# Fitting a nanobody to a ribosome-associated heat shock protein

The surface we are looking at was a patch of strands and loops, with exposed valine and isoleucine side chains bordered by charged and polar ones. It belonged to a Sphingomonadales ribosome-associated heat shock protein implicated in recycling the 50S subunit.

Here is the target: MRLDRLLVYLRLARTRSRACAFIEEGHIRLNGRHVRRAKEEIGIGDILVLPWGDGVRIIEILSLPDRRGPPGMARSHYRELDRSAQSAIAPNQTDD

And here is the starting nanobody: QVQLVESGGGSVQPGESLRLSCQASGRGVRILRTAWYRQAPGKQRELVARITISDITKYGDSAWGRFTISRDNTRNTVYLQMTSLNVEDTAVYYCNGEAESEEERYSFAQYWGRGTQVTVSS

Computed backbone of the complex, before any changes:
């Protein structure tokens, strides 16, 4: 599936044009390598690193969407992978 | 810092089964995808199977229907169950791990084990 369409369907970009521009900036990583082509092919099990706010999001593609659906459906197609240092800090579950 | 140690290789007859193990160790590094590759003498290294942290699997052409990749999170171990082995499966099998790079933020580093020999002969 094309990366530009995937970003729109996952609600990680609002339009195809914005998705293309975002990809062509070269800040997206696919399986650890920079990508710049809007038509880059994405498959199930691929891992994307995307600029997001002040940091990044790391997502694994679980399935390929066939349309831009509601936010809940969009999130069902990928899993957010935690940042190892941030995961260890943020969920302080003990008061002992 | 991640170390991958393969085990379970050996010599078997055609039609038999083997189970390879890849145990990962290393502090503070999370493996996002683990794969088995193999290399026979005089041939290029090829993908056998891959599994992600979400249990998404992919199989190379040589493994179709005969091999199963799985992982055990409690033991930090990834397995390759090989069945119906034939002479063409003779190779060194390598474990590969993809993890976040400690040196370059938002990049992946790859780690390789030393390999384990699988020999199939009658």
């Amino acid at each position: 599936m094309r990366l530009d369409r995937l970003l729109v369907y996952l609600r990680l970009a609002r339009t195809r044009s914005r998705a293309c521009a975002f990809i062509e900036e070269g800040h997206i990583r696919l399986n650890g390598r920079h990508v710049r082509r809007a038509k880059e092919e994405i498959g199930i099990g691929d891992i994307l690193v995307l600029p997001w706010g002040d940091g990044v999001r790391i997502i694994e593609i679980l399935s390929l969407p066939d349309r831009r659906g509601p936010p809940g459906m969009a999130r069902s197609h990928y899993r957010e992978l935690d940042r190892s240092a941030q995961s260890a800090i943020a969920p302080n579950q003990t008061d002992d | 810092q991640v170390q991958l140690v393969e085990s379970g290789g050996g010599s078997v007859q055609p039609g038999e089964s083997l189970r390879l193990s890849c145990q990962a160790s290393g502090r503070g590094v999370r493996i996002l995808r683990t794969a088995w590759y193999r290399q026979a003498p005089g041939k290029q290294r090829e993908l056998v199977a891959r599994i992600t942290i979400s249990d998404i699997t992919k199989y190379g052409d040589s493994a179709w229907g005969r091999f199963t990749i799985s992982r055990d999170n409690t033991r930090n171990t990834v397995y390759l169950q090989m069945t119906s082995l034939n002479v063409e499966d003779t190779a060194v099998y390598y474990c590969n791990g993809e993890a976040e790079s400690e040196e370059e933020r938002y990049s992946f580093a790859q780690y390789w084990g030393r390999g384990t020999q699988v020999t199939v002969s009658s």

Every structure and binding effect I describe was predicted by computation, not measured. Numbering runs sequentially along each chain and follows no antibody scheme. Each trial made replacements in the best binder so far, the parent, and was compared with it.

## CDR2 and CDR3 along the strands

The first trial changed Ser54 to Gln, which I flag as probably looser than the parent, going by the prediction. In CDR2, the serine had hydrogen-bonded to the target's Glu60 and Arg79. The variant had no reliable pose, so I can only infer that glutamine was too long for that spot.

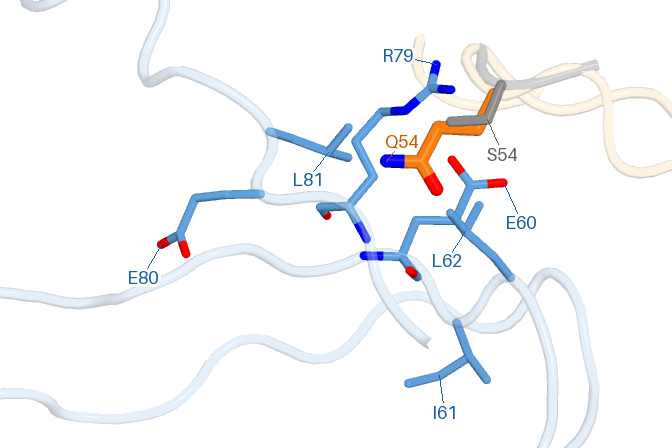
Ser54 to Gln, overlaid on the parent's pose, with the old side chain gray, the new one orange, and target residues including Glu60 and Arg79 blue. In every panel, a dashed line is a polar contact in that particular model; only those that persist from model to model count as bonds in the text.

The way I see it, Glu100 to Trp, in CDR3, was a predicted loss for binding. Glutamate had only grazed the target's Ile58. A large ring might suit such a greasy neighbor, but this variant could not be placed with confidence, and the contacts left the loss unexplained.

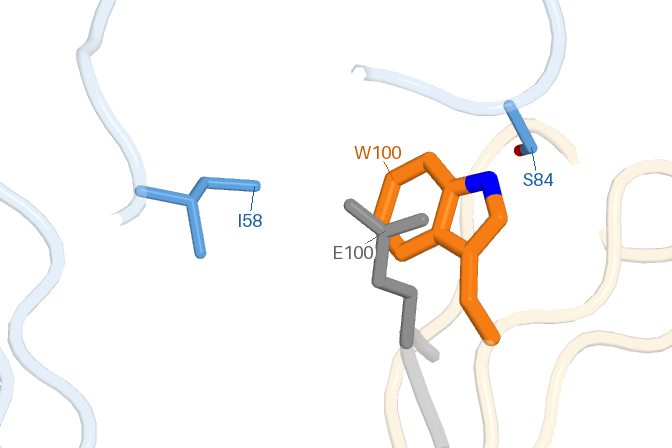
Glu100 to Trp, overlaid on the parent's pose, near target Ile58 and Ser84.

## CDR1, CDR2 and the charged border

The variant with Arg30 to Thr, Arg33 to Ile and Ser107 to Leu showed reduced predicted binding. The two CDR1 arginines had formed salt bridges with the target's Asp82 and Asp46, respectively, while Ser107 hardly made contact. No dependable pose emerged, and removing those charges was only one possible cause.

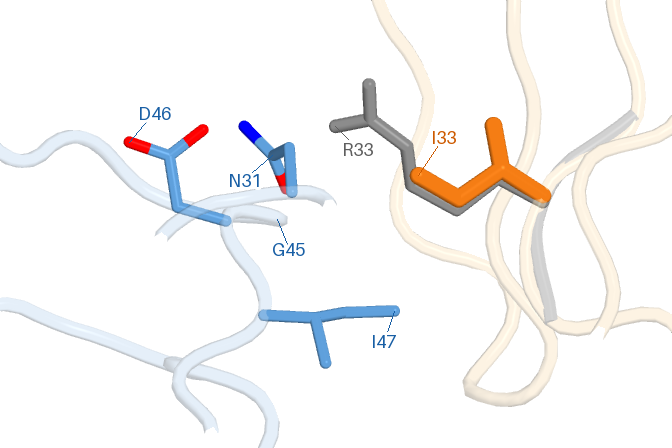
Arg33 to Ile, overlaid on the parent's pose, near target Asn31, Asp46 and Ile47.

Ile53 to Arg, Ser54 to Gln and Phe108 to Tyr together were computed as probably looser than the parent. Ile53 had rested on the target's Leu81, and Phe108 on its Asn31, Gly32 and Ile47. Added polarity may have hurt, but the pose was uncertain, and the glutamine had already fared poorly alone.

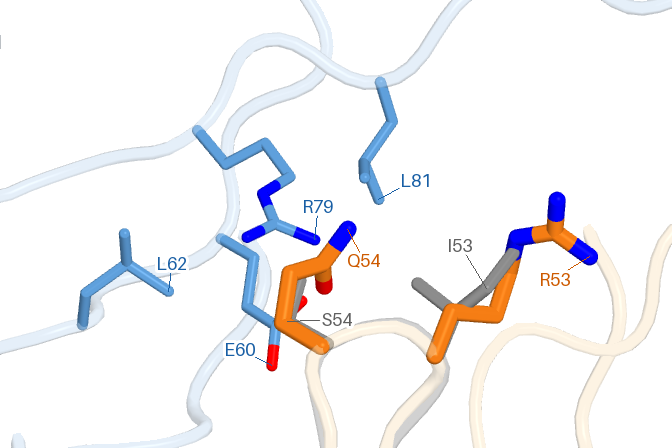
Ile53 to Arg and Ser54 to Gln, overlaid on the parent's pose, near target Glu60, Arg79 and Leu81.

I read Arg30 to Asn, Leu32 to Phe and Ser54 to Val as a loss for modelled binding. Asparagine could not keep the salt bridge, valine lacked serine's hydroxyl, and phenylalanine added bulk where leucine had met the target's Ile47. Without a trustworthy pose, all three remained suspects.

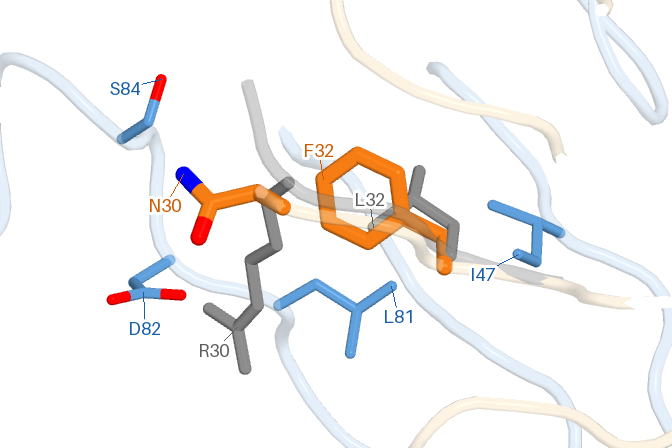
Arg30 to Asn and Leu32 to Phe, overlaid on the parent's pose, near target Ile47 and Asp82.

The Arg30 to Ile and Ile56 to Leu variant showed weaker predicted binding. Ile56 had nestled against the target's Ile44, Gly45 and Leu62. Leucine's different branching may have mattered, or the missing charge at binder position 30, but the new contacts were unresolved.

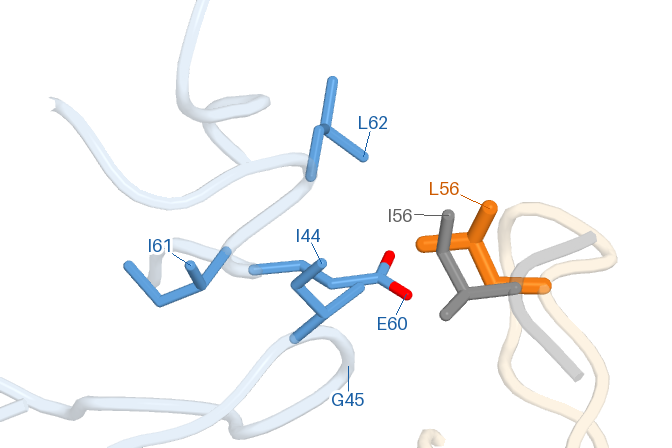
Ile56 to Leu, near target Ile44, Gly45 and Leu62.

## CDR3 and the hydrophobic patch

Glu100 to Trp with Phe108 to Trp came out of the prediction as probably far tighter than the parent. Trp100 lay across the target's Val49, Val56 and Ile58, while Trp108 kept the phenylalanine's partners and also reached Val49. The pose shifted, giving the binder's Ile53 a backbone hydrogen bond to target Arg79 and costing the binder's Arg30 and Glu104 their salt bridges.

Broad rings covering exposed hydrophobic side chains plausibly outweighed those losses. Remember, though, that Trp100 alone had lost ground, and Trp108 was never tried alone, so I credit the pair. Both were carried forward.

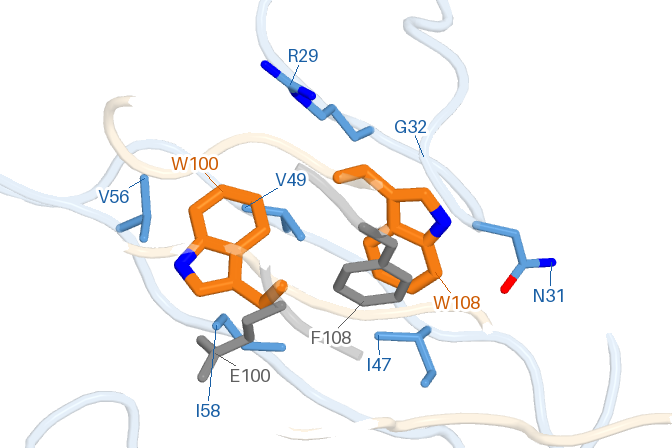
Glu100 to Trp and Phe108 to Trp, near target Ile47, Val49, Val56 and Ile58.

## The loops around the patch

To my eye, Thr52 to His, Ile53 to His and Tyr106 to Ile amounted to a large predicted loss. Thr52 had hydrogen-bonded to the target's Glu60 and Tyr106 to its Arg83, while Ile53 leaned on its Leu81. Two histidine rings may have crowded CDR2, though there was no firm pose to check.

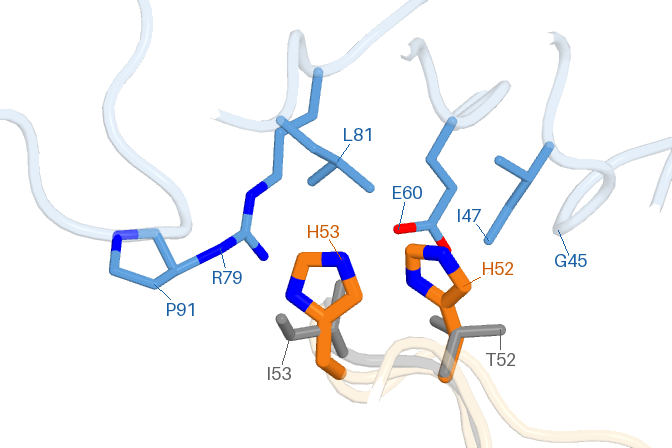
Thr52 to His and Ile53 to His, overlaid on the parent's pose, near target Glu60, Arg79 and Leu81.

The Arg33 to Asn variant showed sharply reduced computed binding. Arginine had stretched along the target's Asn31 and Ile47, hydrogen-bonding to that asparagine and the Gly45 backbone and pairing with Asp46. The new pose was unreliable, but a short, neutral amide presumably could not span those partners.

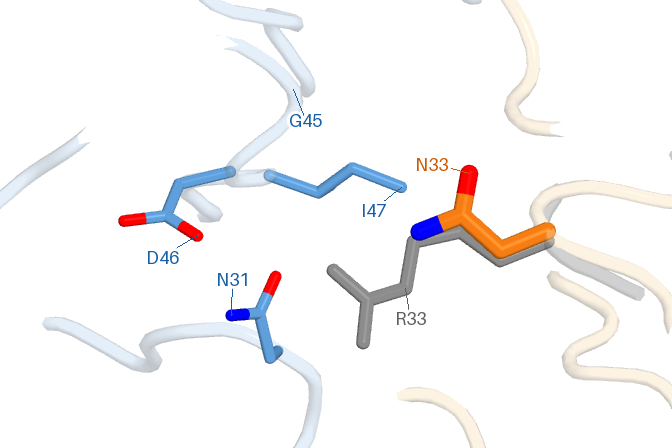
Arg33 to Asn, near target Asn31, Gly45, Asp46 and Ile47.

I flag Arg30 to Leu as probably tighter than the parent, as modelled. By now this arginine only brushed the target's Asp82, so there was no salt bridge to sacrifice. Leucine settled against target Ser87, and the binder's Glu102 met target Arg83, although its Leu32 left target Leu81. A compact nonpolar side chain apparently suited this pose, and the variant became the parent.

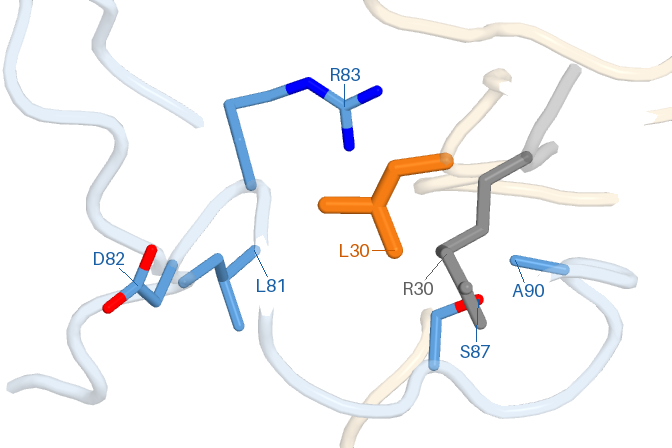
Arg30 to Leu, near target Leu81, Asp82, Arg83 and Ser87.

As I see it, Arg33 to Thr was a loss for predicted binding. Threonine gave up the target's Asn31 and scarcely reached its Ile47. The pose moved, and the binder's Arg50 picked up hydrogen bonds to target Asn31 and the Gly45 backbone, seemingly too little to compensate.

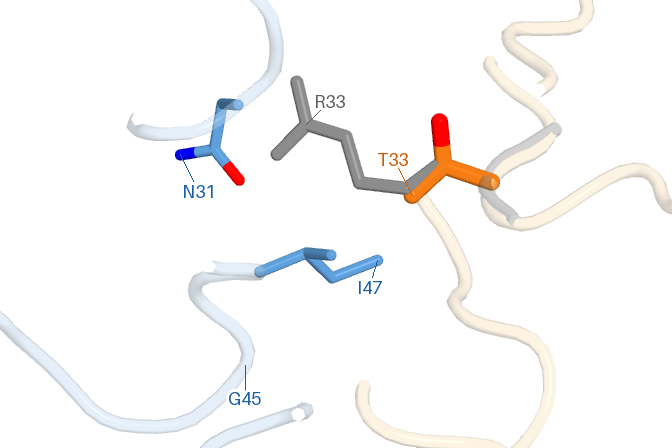
Arg33 to Thr, near target Asn31, Gly45 and Ile47.

The variant with Leu30 to Tyr, Ser54 to Asn and Tyr106 to Met showed much weaker modelled binding. Leu30 had touched the target's Ser87, Ser54 had bonded to its Glu60 and Arg79, and Tyr106 had made only glancing contact. I suspect the serine replacement, but three changes and no settled pose left that open.

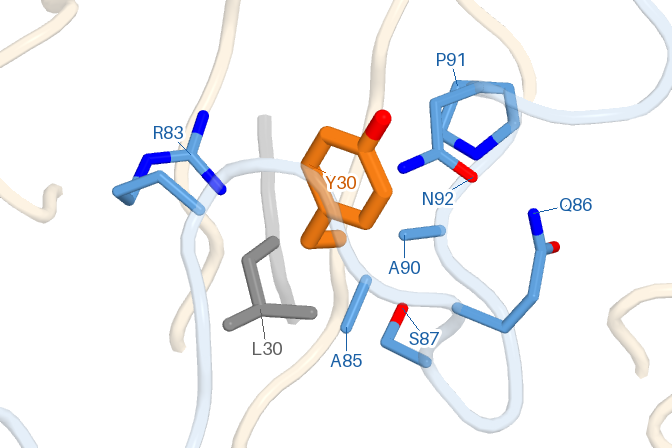
Leu30 to Tyr, overlaid on the parent's pose, near target Arg83, Ser87 and Ala90.

Ile53 to Pro, Ser101 to Asp and Glu103 to Arg were together predicted as probably tighter than the parent. Proline kept the backbone hydrogen bond to target Arg79 and the packing against Leu81. Neither CDR3 position held a lasting target contact, before or after. As the pose adjusted, the binder's Leu30 gained target Leu81, while some packing elsewhere disappeared, including binder Leu32 against target Ile47.

Proline may have stiffened CDR2, or the charge changes may have influenced CDR3; the contacts did not say. All three were carried forward.

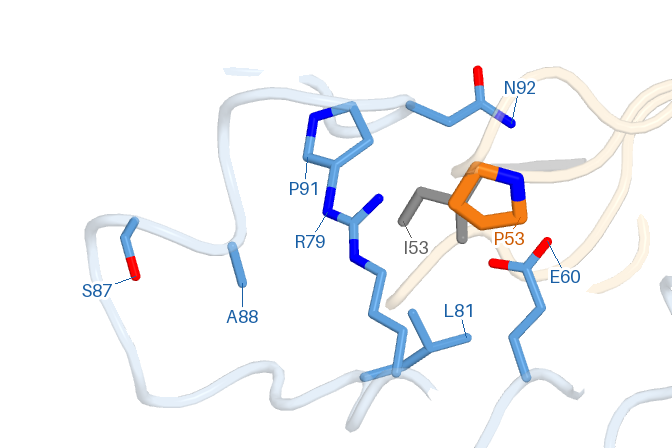
Ile53 to Pro, near target Glu60, Arg79 and Leu81.

## CDR1 and CDR3 across the strand face

I take Ile31 to Asp with Arg33 to Lys as a large loss for computed binding. Lysine hydrogen-bonded to the target's Asn31 but lacked arginine's packing there and on Ile47, while the new aspartate merely skimmed target Ala85. The pose shifted, and binder Leu30 lost target Leu81. Keeping the positive charge did not preserve the packing, though the aspartate could share the blame.

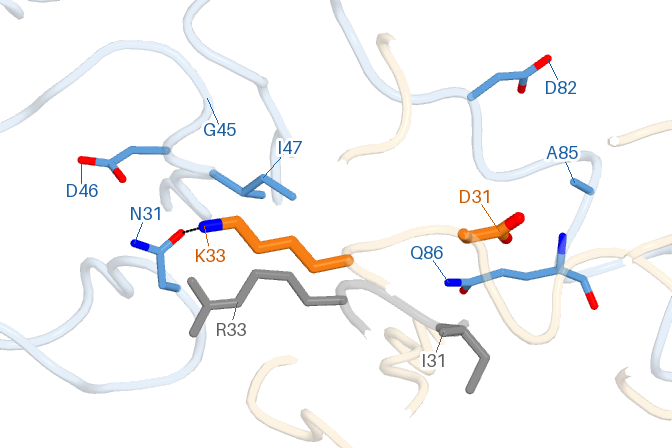
Ile31 to Asp and Arg33 to Lys, near target Asn31, Ile47 and Ala85.

The Arg33 to Thr and Ser107 to Gly variant showed reduced predicted binding. Threonine sat against target Ile47 but missed Asn31, and the binder's Arg50 again stepped in as the pose moved. Binder position 107 had no steady contact either way. The result echoed threonine alone, suggesting that reach mattered.

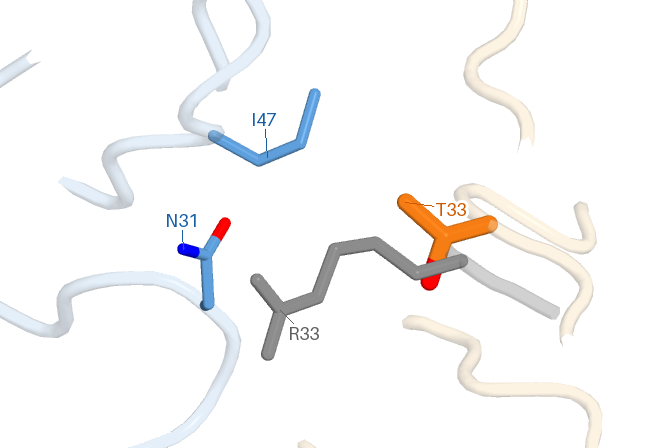
Arg33 to Thr, near target Asn31 and Ile47.

I flag Trp100 to Pro as probably far looser than the parent in the prediction. Tryptophan had covered the target's Arg29, Val49, Val56 and Ile58, whereas proline just grazed Val49 and Ile58. The pose shifted, and binder Leu30 came off target Leu81. Uncovering the patch was the likely cost, perhaps compounded by proline's constraint on the backbone.

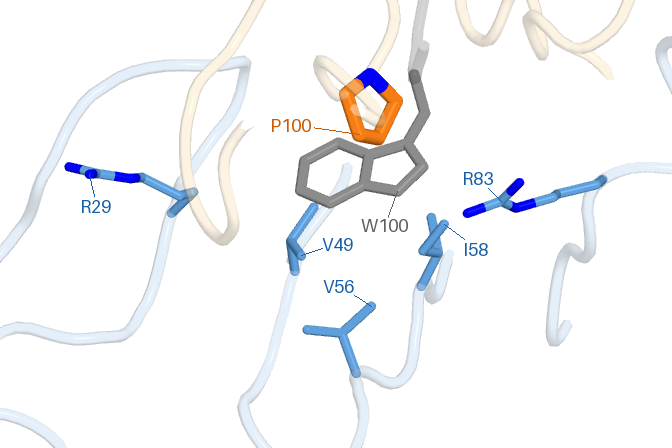
Trp100 to Pro, near target Arg29, Val49, Val56 and Ile58.

## The whole interface

The best design carried Arg30 to Leu, Ile53 to Pro, Glu100 to Trp, Ser101 to Asp, Glu103 to Arg and Phe108 to Trp. Its predicted binding was far better than the starting nanobody's, with moderate confidence in the modelled interface.

Here is its sequence: QVQLVESGGGSVQPGESLRLSCQASGRGVLILRTAWYRQAPGKQRELVARITPSDITKYGDSAWGRFTISRDNTRNTVYLQMTSLNVEDTAVYYCNGEAWDERERYSWAQYWGRGTQVTVSS

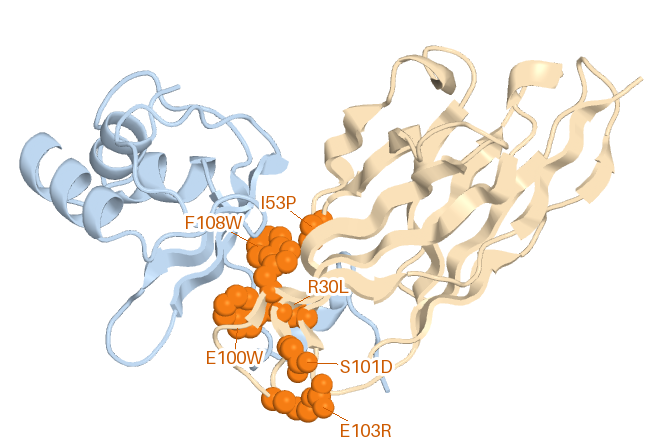
The final complex, with the target pale blue, the binder pale orange, and side chains that differ from the start as orange spheres.

So what did this target want? The predictions favored tryptophans together at binder positions 100 and 108, covering the target's Ile47, Val49, Val56 and Ile58. In CDR1, they favored a long arginine at 33, lying along target Asn31 and Ile47, and leucine at 30 once the salt bridge there had gone. In CDR2, they favored keeping small hydroxyl side chains at 52 and 54 for target Glu60, with Ser54 also reaching Arg79. Beside these, the binder's nonpolar Pro53 and Ile56 met target Leu81 and Leu62, although positions 52, 53 and 56 were only changed in combinations.

The predictions argued against shortening the binder's Arg33, enlarging its Ser54, introducing Trp100 without Trp108, or trading that broad ring at 100 for proline.